User: A methionine sits on a helix in this binding site, with an exposed glycine about a turn along. The target is a bacterial toxin of the VapC family, from a type II toxin-antitoxin system, and the binder is a nanobody, both numbered sequentially.

Target: MEKVLIDSDILIYIGNNDRSIIELVKKLEERNQLSISIITEMEMLVGCRNKQEFQKLDKFLRRFNVVALNEYISEIAKDLVKKYYLSHGLEIPDALIASTAIHWKIPLLTKNKKDFKFIQNLELIEF

Starting nanobody: QVQLQESGGGLVQAGGSLRLSCAASEHVFSSFIMGWFRQAPGKEREFVAAIYTVIQSTYYADSVKGRFTISRDNAKRTQYLQMSSLKPEDTAVYYCAAQKRSGRHDNPEAYDYWGQGTQVTVSS

Computed backbone of the complex, before any changes:
Amino acid sequence: MEKVLIDSDILIYIGNNDRSIIELVKKLEERNQLSISIITEMEMLVGCRNKQEFQKLDKFLRRFNVVALNEYISEIAKDLVKKYYLSHGLEIPDALIASTAIHWKIPLLTKNKKDFKFIQNLELIEF
Amino acid sequence: QVQLQESGGGLVQAGGSLRLSCAASEHVFSSFIMGWFRQAPGKEREFVAAIYTVIQSTYYADSVKGRFTISRDNAKRTQYLQMSSLKPEDTAVYYCAAQKRSGRHDNPEAYDYWGQGTQVTVSS
């Protein structure tokens, strides 16, 4: 089964019951394992204020496979920052998300294509 | 380009109601936390309300709990602040704000995007 890496903006739209994004993700799920970076998971965890919110977030995230970092992803992310920070303002979380997708050759689903489209070897899902 | 733009401010009598709107660009509307702050003349900017967008949890300053309600309309990419039972001490410039990266909901330094503000004046 093929895989898709889901960016945080897509997860926000799903959580807000955006019908077009929910339908897109439902179609992708028919042929793909839905995945998120551990960076995305951690960004969501730090938004919670208490255990009840952690539990609510855990339920929301249960359908996604969490992709961990490794040493190769770290090196790719460093190279992306060196290449694209001064030219495009590439931030560390986005570099780590992009490097996860690049390392595993997984296409990235995001509505915020302008933050990623300049990155060489990163495949973005067209929609 | 304008990333956040408030509207709906004005003059209102004590006990009255107003609804503030905050139109957001698509990029900013997909922020983890969106919120409202206010600043009266000569005072520090203070937290009013916020929503953690993924799980739709809402947070309110104690001074506005039960009187103000934050909400969102995804189709319009707009955040709202419904203000009821308004008091003269609610008089301030109200700012819409958003956090691209998650931080404390009540800390203005955690917010990356700010609107221009809209004046709310509550007369006694």

How do they meet?

Expert: The structures and outcomes here are all computed, so they are predictions of binding, not measurements. The binder's CDR1 and CDR2 lie against the target's Ile12, Met44 and Gly47, with CDR2 extending to Glu53, Lys56, Leu57 and Phe60. From CDR3, the binder's Arg101 reaches the acidic Glu43, Glu91 and Asp94. Each trial is compared with the baseline, the best design so far.

User: What does S31A+I33Y+Y52F do?

Expert: It scores above the start and becomes the baseline. In CDR1, Ile33 has no lasting contact, whereas Tyr33 packs against the target's Gly47 and hydrogen bonds to its backbone and to Arg49. Glycine has no side chain, leaving room for a flat ring. In CDR2, Phe52 gives up the tyrosine's hydrogen bond to the target's Met44 backbone but keeps the packing. Ala31, like the serine, only grazes Ile12. This trial cannot divide the credit.

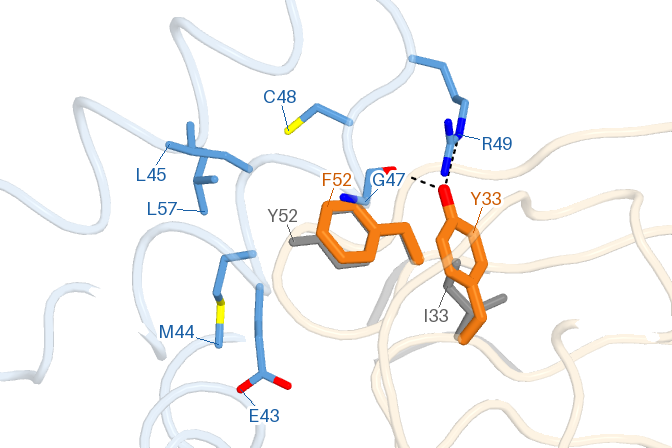
Y52F and I33Y near the target's Met44, Gly47 and Arg49, with old side chains gray, new ones orange and target residues blue. Each close-up shows one of several predicted models, with close polar atoms joined by dashes; the text goes by what most predictions agree on, which may be fewer bonds.

User: And F52W+V54T+S57H, all in CDR2?

Expert: That is predicted to impair binding severely. No reliable pose emerges, so there are no new contacts to read. The larger tryptophan may crowd the target's Met44 and Gly47, and threonine brings a hydroxyl to the nonpolar Met44 and Phe60, but both are guesses.

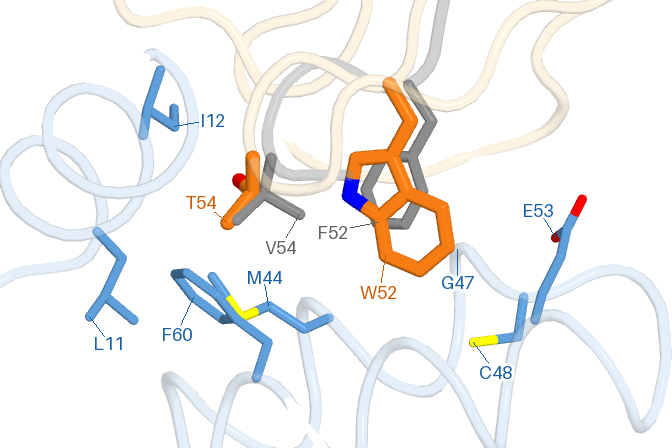
V54T and F52W near the target's Met44, Gly47 and Phe60.

User: What about S102D in CDR3?

Expert: The design is less likely to bind, by the model. Ser102 hydrogen bonds to the backbone of the target's Glu43 and Gly47, while aspartate only rests against Val46. The binder's Arg101 also loses its salt bridge to Glu91. Aspartate cannot donate a hydrogen bond as the hydroxyl does, and its charge probably suits this acidic area poorly.

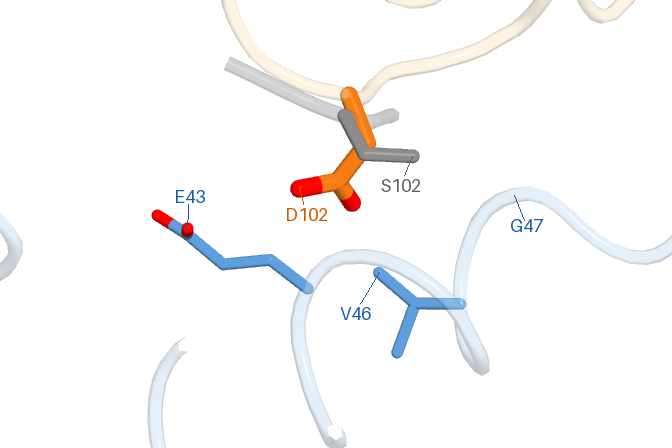
S102D beside the target's Glu43, Val46 and Gly47.

User: How does S30H+F32Y fare in CDR1?

Expert: It is predicted to improve binding, and both replacements join the baseline. Ser30 touches the target's Asp9, whereas His30 lies against Tyr13 and Asn16. Tyr32 keeps the phenylalanine's packing on Glu43 and Met44, trades Ser8 for Ile12, and adds a hydrogen bond to Glu43. Tyrosine plausibly suits a spot that is partly nonpolar and partly acidic, though either replacement could carry the gain.

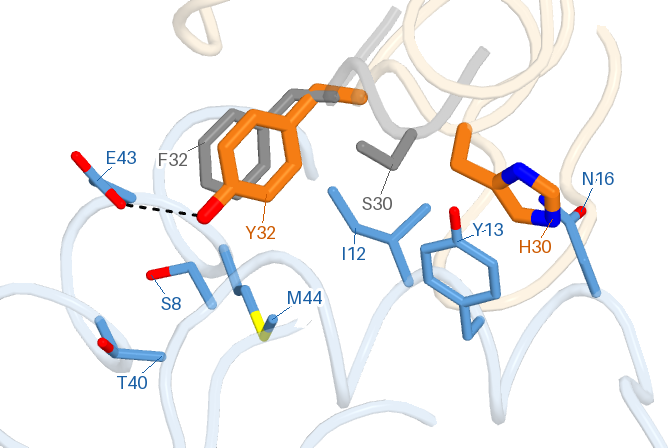
F32Y and S30H among the target's Ile12, Tyr13, Asn16, Glu43 and Met44.

User: What happens with Q56V+Y59F in CDR2?

Expert: It scores far below the baseline. The binder's Gln56 hydrogen bonds to the target's Asn16 and the Gly15 backbone, and valine can do neither. Phe59 still packs against Arg49 and Glu53 but lacks the hydroxyl that bonds to Glu53. Losing these polar links together is the likely cost.

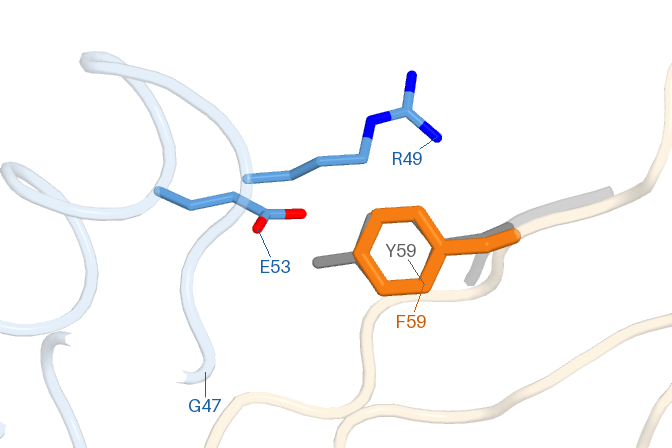
Y59F beside the target's Arg49 and Glu53.

User: And Y33L+R101Q?

Expert: The pair is computed to be unfavorable. Leu33 loses the tyrosine's hold on the target's Gly47. Arg101 forms salt bridges with Glu43, Glu91 and Asp94 and packs against Pro93, but the shorter, neutral glutamine keeps no stable contact. Either loss could explain the result.

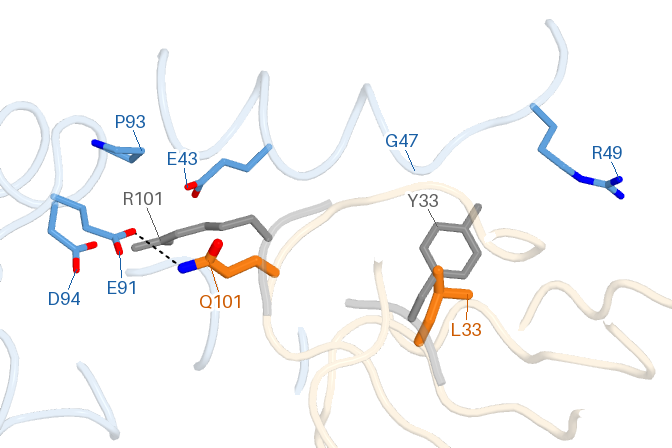
R101Q and Y33L with the target's Glu43, Gly47, Glu91 and Asp94.

User: What does Y32E+Y33K do?

Expert: By the model, the design is much less likely to bind. Glu32 keeps only the contact with the target's Ile12, losing Met44 and Glu43, whose charge presumably repels it. Lys33 still hydrogen bonds to the Gly47 backbone but no longer packs there. The binder's Ser102 loses its backbone bonds too.

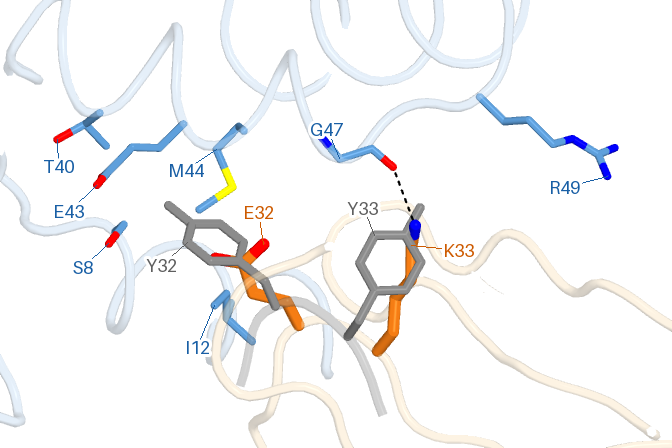
Y32E and Y33K near the target's Ile12, Glu43, Met44 and Gly47.

User: How about E26R+F52Y+S57W?

Expert: Binding is predicted to be greatly impaired. In CDR1, Glu26 bonds to the target's Tyr13 and pairs with Lys111, while arginine loses both and sets one positive charge near another. Trp57 exchanges the serine's hydrogen bond to Glu53 for packing against the target's Lys56. Tyr52 keeps its packing and regains the bond to the Met44 backbone, so the other two replacements seem likelier causes.

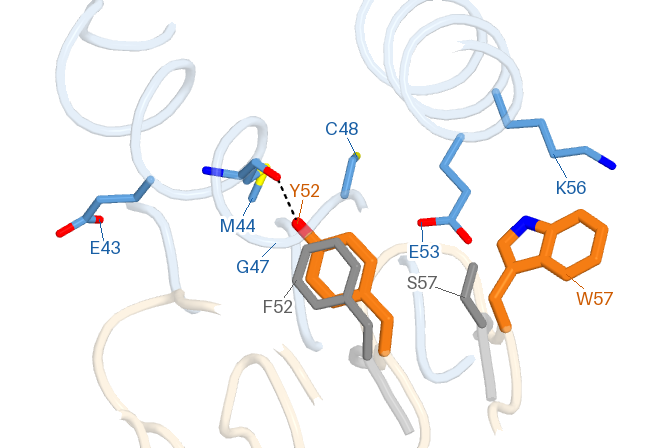
F52Y and S57W near the target's Met44, Gly47, Glu53 and Lys56.

User: What about Y33I, back to the starting residue?

Expert: It scores below the baseline. Isoleucine loses both the packing and the backbone hydrogen bond at the target's Gly47. This isolates position 33, and suggests that the tyrosine contributes to the first trial's gain.

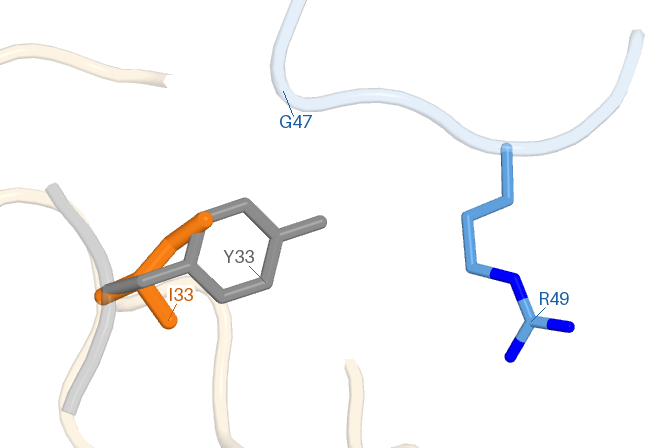
Y33I beside the target's Gly47 and Arg49.

User: And T53S in CDR2?

Expert: It is computed to be favorable and is carried into the baseline. Threonine and serine both just brush the target's Ile12, Gly15 and Asn16, so their own contacts do not explain it. The binder's framework Arg72 gains a hydrogen bond to Asn16, perhaps because removing a methyl group lets the neighborhood settle.

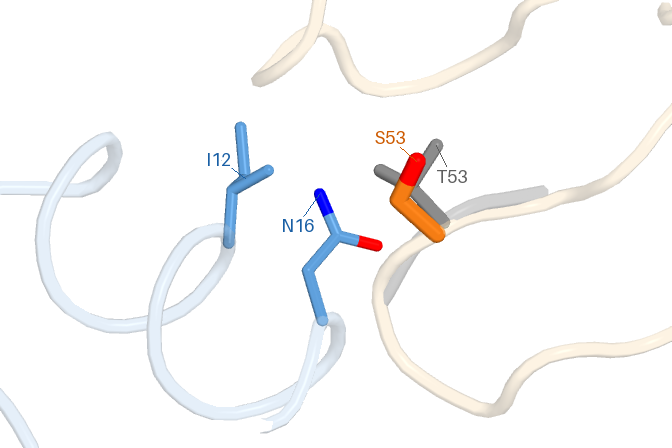
T53S near the target's Ile12 and Asn16.

User: What does Q56H do?

Expert: The model makes it less likely to bind. Histidine keeps the hydrogen bond to the target's Gly15 backbone but loses the one to Asn16. Glutamine's flexible amide apparently reaches both partners more easily than a rigid ring.

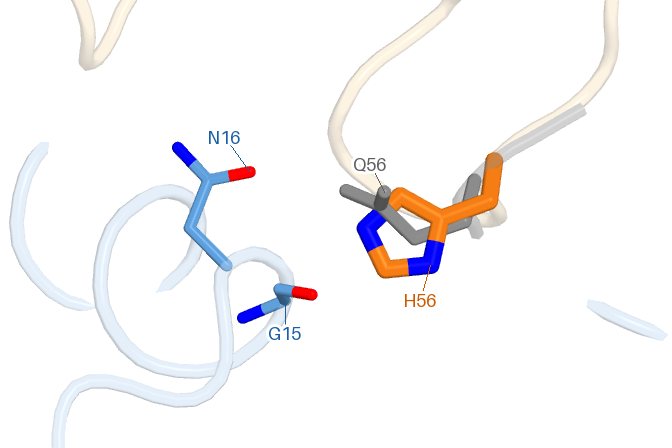
Q56H beside the target's Gly15 and Asn16.

User: And G103M in CDR3?

Expert: It is predicted to impair binding. The glycine only skims the target's Val46, Gly47 and Arg49, and methionine adds no real contact. The contacts offer little explanation, though the loop may need glycine's flexibility.

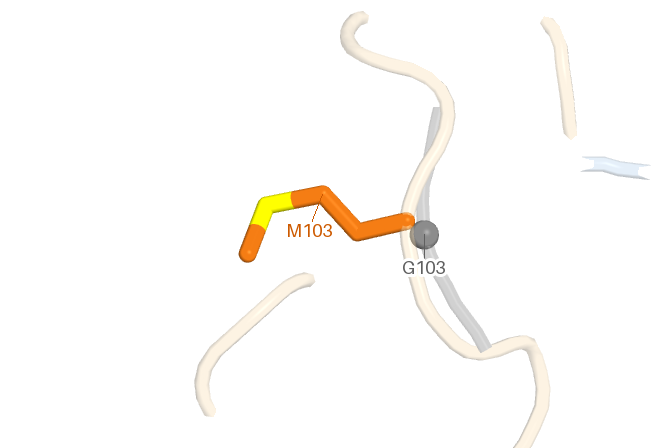
G103M, with no target residue close enough to be drawn.

User: How does F52I+S53T+S102F fare?

Expert: It scores well below the baseline, a large drop. Ile52 loses the ring's packing on the target's Met44 and Gly47. Phe102 packs against Ser8, Glu43 and Met44 but gives up the serine's backbone bonds, and the binder's Tyr32 loses Glu43, possibly displaced by the new ring. Thr53 undoes the earlier favorable replacement and remains at the fringe of the interface.

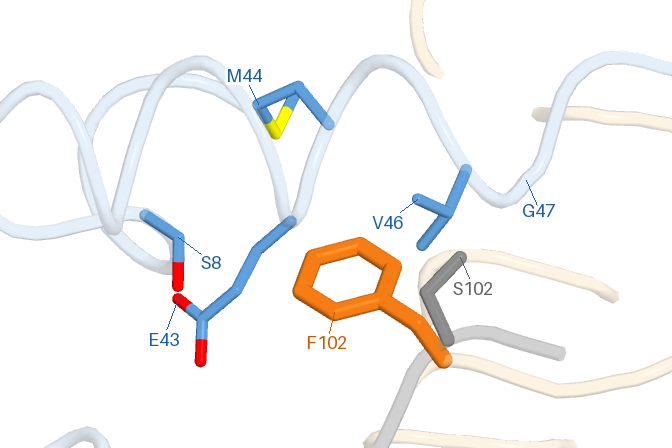
S102F among the target's Ser8, Glu43, Met44 and Gly47.

User: What about F52M alone?

Expert: It is computed to be strongly unfavorable. Methionine still touches the target's Gly47 but loses Met44, and the binder's Arg101 comes away from Pro93. Being nonpolar is evidently not enough at position 52, where the flat ring probably matters because it spans Met44 and Gly47.

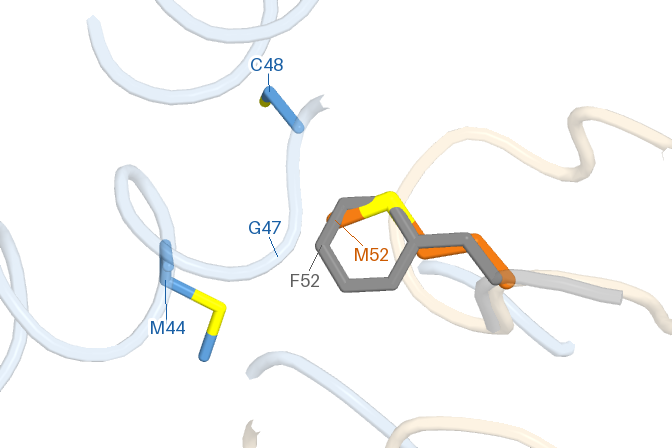
F52M beside the target's Met44, Gly47 and Cys48.

User: And Y33L+S57R?

Expert: The design scores far below the baseline. Arg57 turns the serine's hydrogen bond with the target's Glu53 into a salt bridge, but Leu33 again loses Gly47. Elsewhere, the binder's Tyr32 and Gln56 lose their bonds to the Glu43 and Asn16 side chains. The salt bridge does not offset the losses, and the arginine's own effect is unresolved.

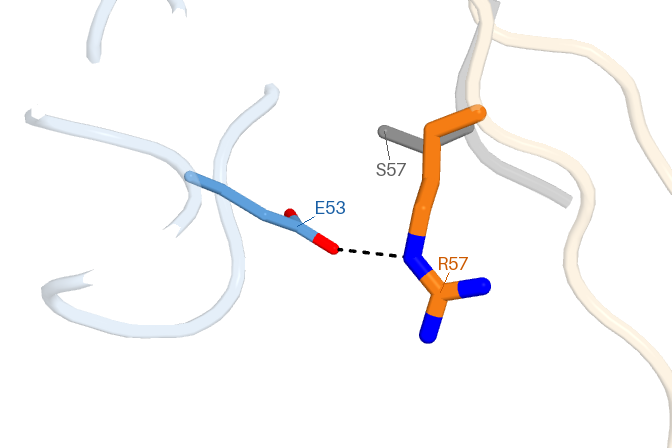
S57R beside the target's Glu53.

User: What happens with Y32E+F52T+S102K?

Expert: Binding is far less likely by the model, which yields no trustworthy arrangement of the complex. The replacements remove both rings on the target's Met44, along with the hydroxyl that bonds to the Glu43 and Gly47 backbone. That may leave too little to seat the nanobody.

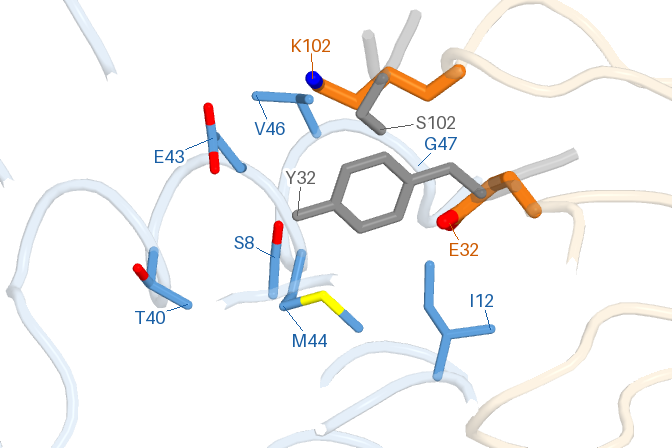
Y32E and S102K near the target's Glu43, Met44 and Gly47.

User: And Y32I?

Expert: This replacement is computed to be unfavorable. Isoleucine keeps the packing on the target's Ile12 and Met44 but loses all contact with Glu43, and the binder's Phe52 slips off Met44. Tyrosine's reach and hydroxyl seem to supply what a short nonpolar side chain cannot.

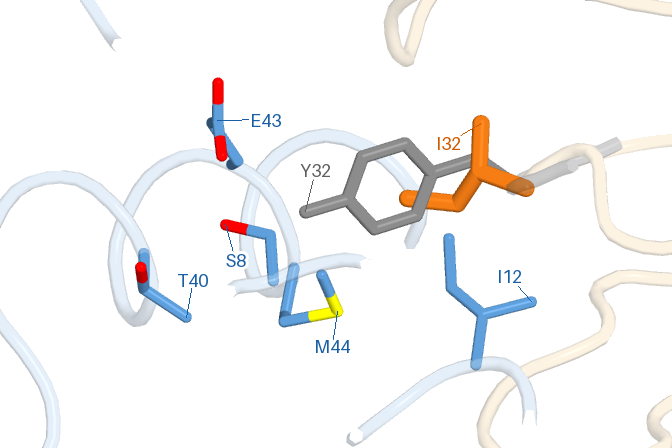
Y32I among the target's Ile12, Glu43 and Met44.

User: Which design is best overall?

Expert: The one carrying S30H+S31A+F32Y+I33Y+Y52F+T53S. It scores far above the start, with a confidently predicted interface.

Final nanobody: QVQLQESGGGLVQAGGSLRLSCAASEHVFHAYYMGWFRQAPGKEREFVAAIFSVIQSTYYADSVKGRFTISRDNAKRTQYLQMSSLKPEDTAVYYCAAQKRSGRHDNPEAYDYWGQGTQVTVSS

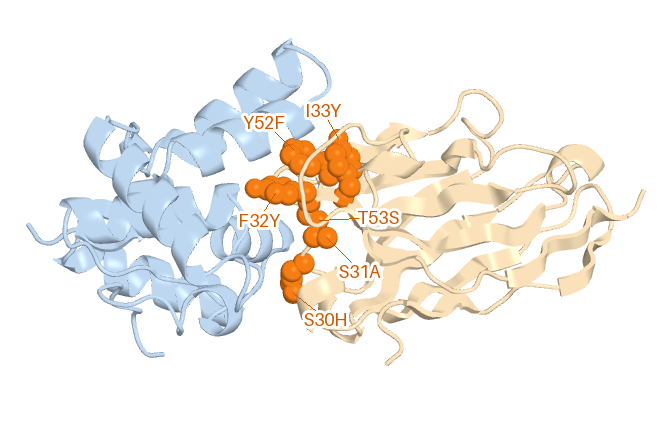
The final complex, target pale blue and binder pale orange, with side chains that differ from the start as orange spheres.

User: So what does this target want from a binder?

Expert: The predictions favor aromatic rings around the target's Met44 and Gly47: Phe52 across both, Tyr33 on the glycine, and Tyr32 covering Ile12 and Met44 while bonding to Glu43. Single replacements support each of these.

Around them, the predictions favor polar side chains that fit their partners: Gln56 for the target's Gly15 and Asn16, and Ser102 for the Glu43 and Gly47 backbone. The small Ser53 and Gly103 also beat the larger residues tried.

Other binder positions are changed only in combination, so the evidence is weaker. The best design has His30 against the target's Tyr13 and Asn16, Val54 on Met44 and Phe60, hydroxyls at 57 and 59 for Glu53, Glu26 opposite Lys111, and Arg101 at Glu91 and Asp94.

The predictions argue against swapping the central rings for aliphatic side chains, placing acids near the target's Glu43 or a positive charge by Lys111, and giving up hydrogen bonds for bulk.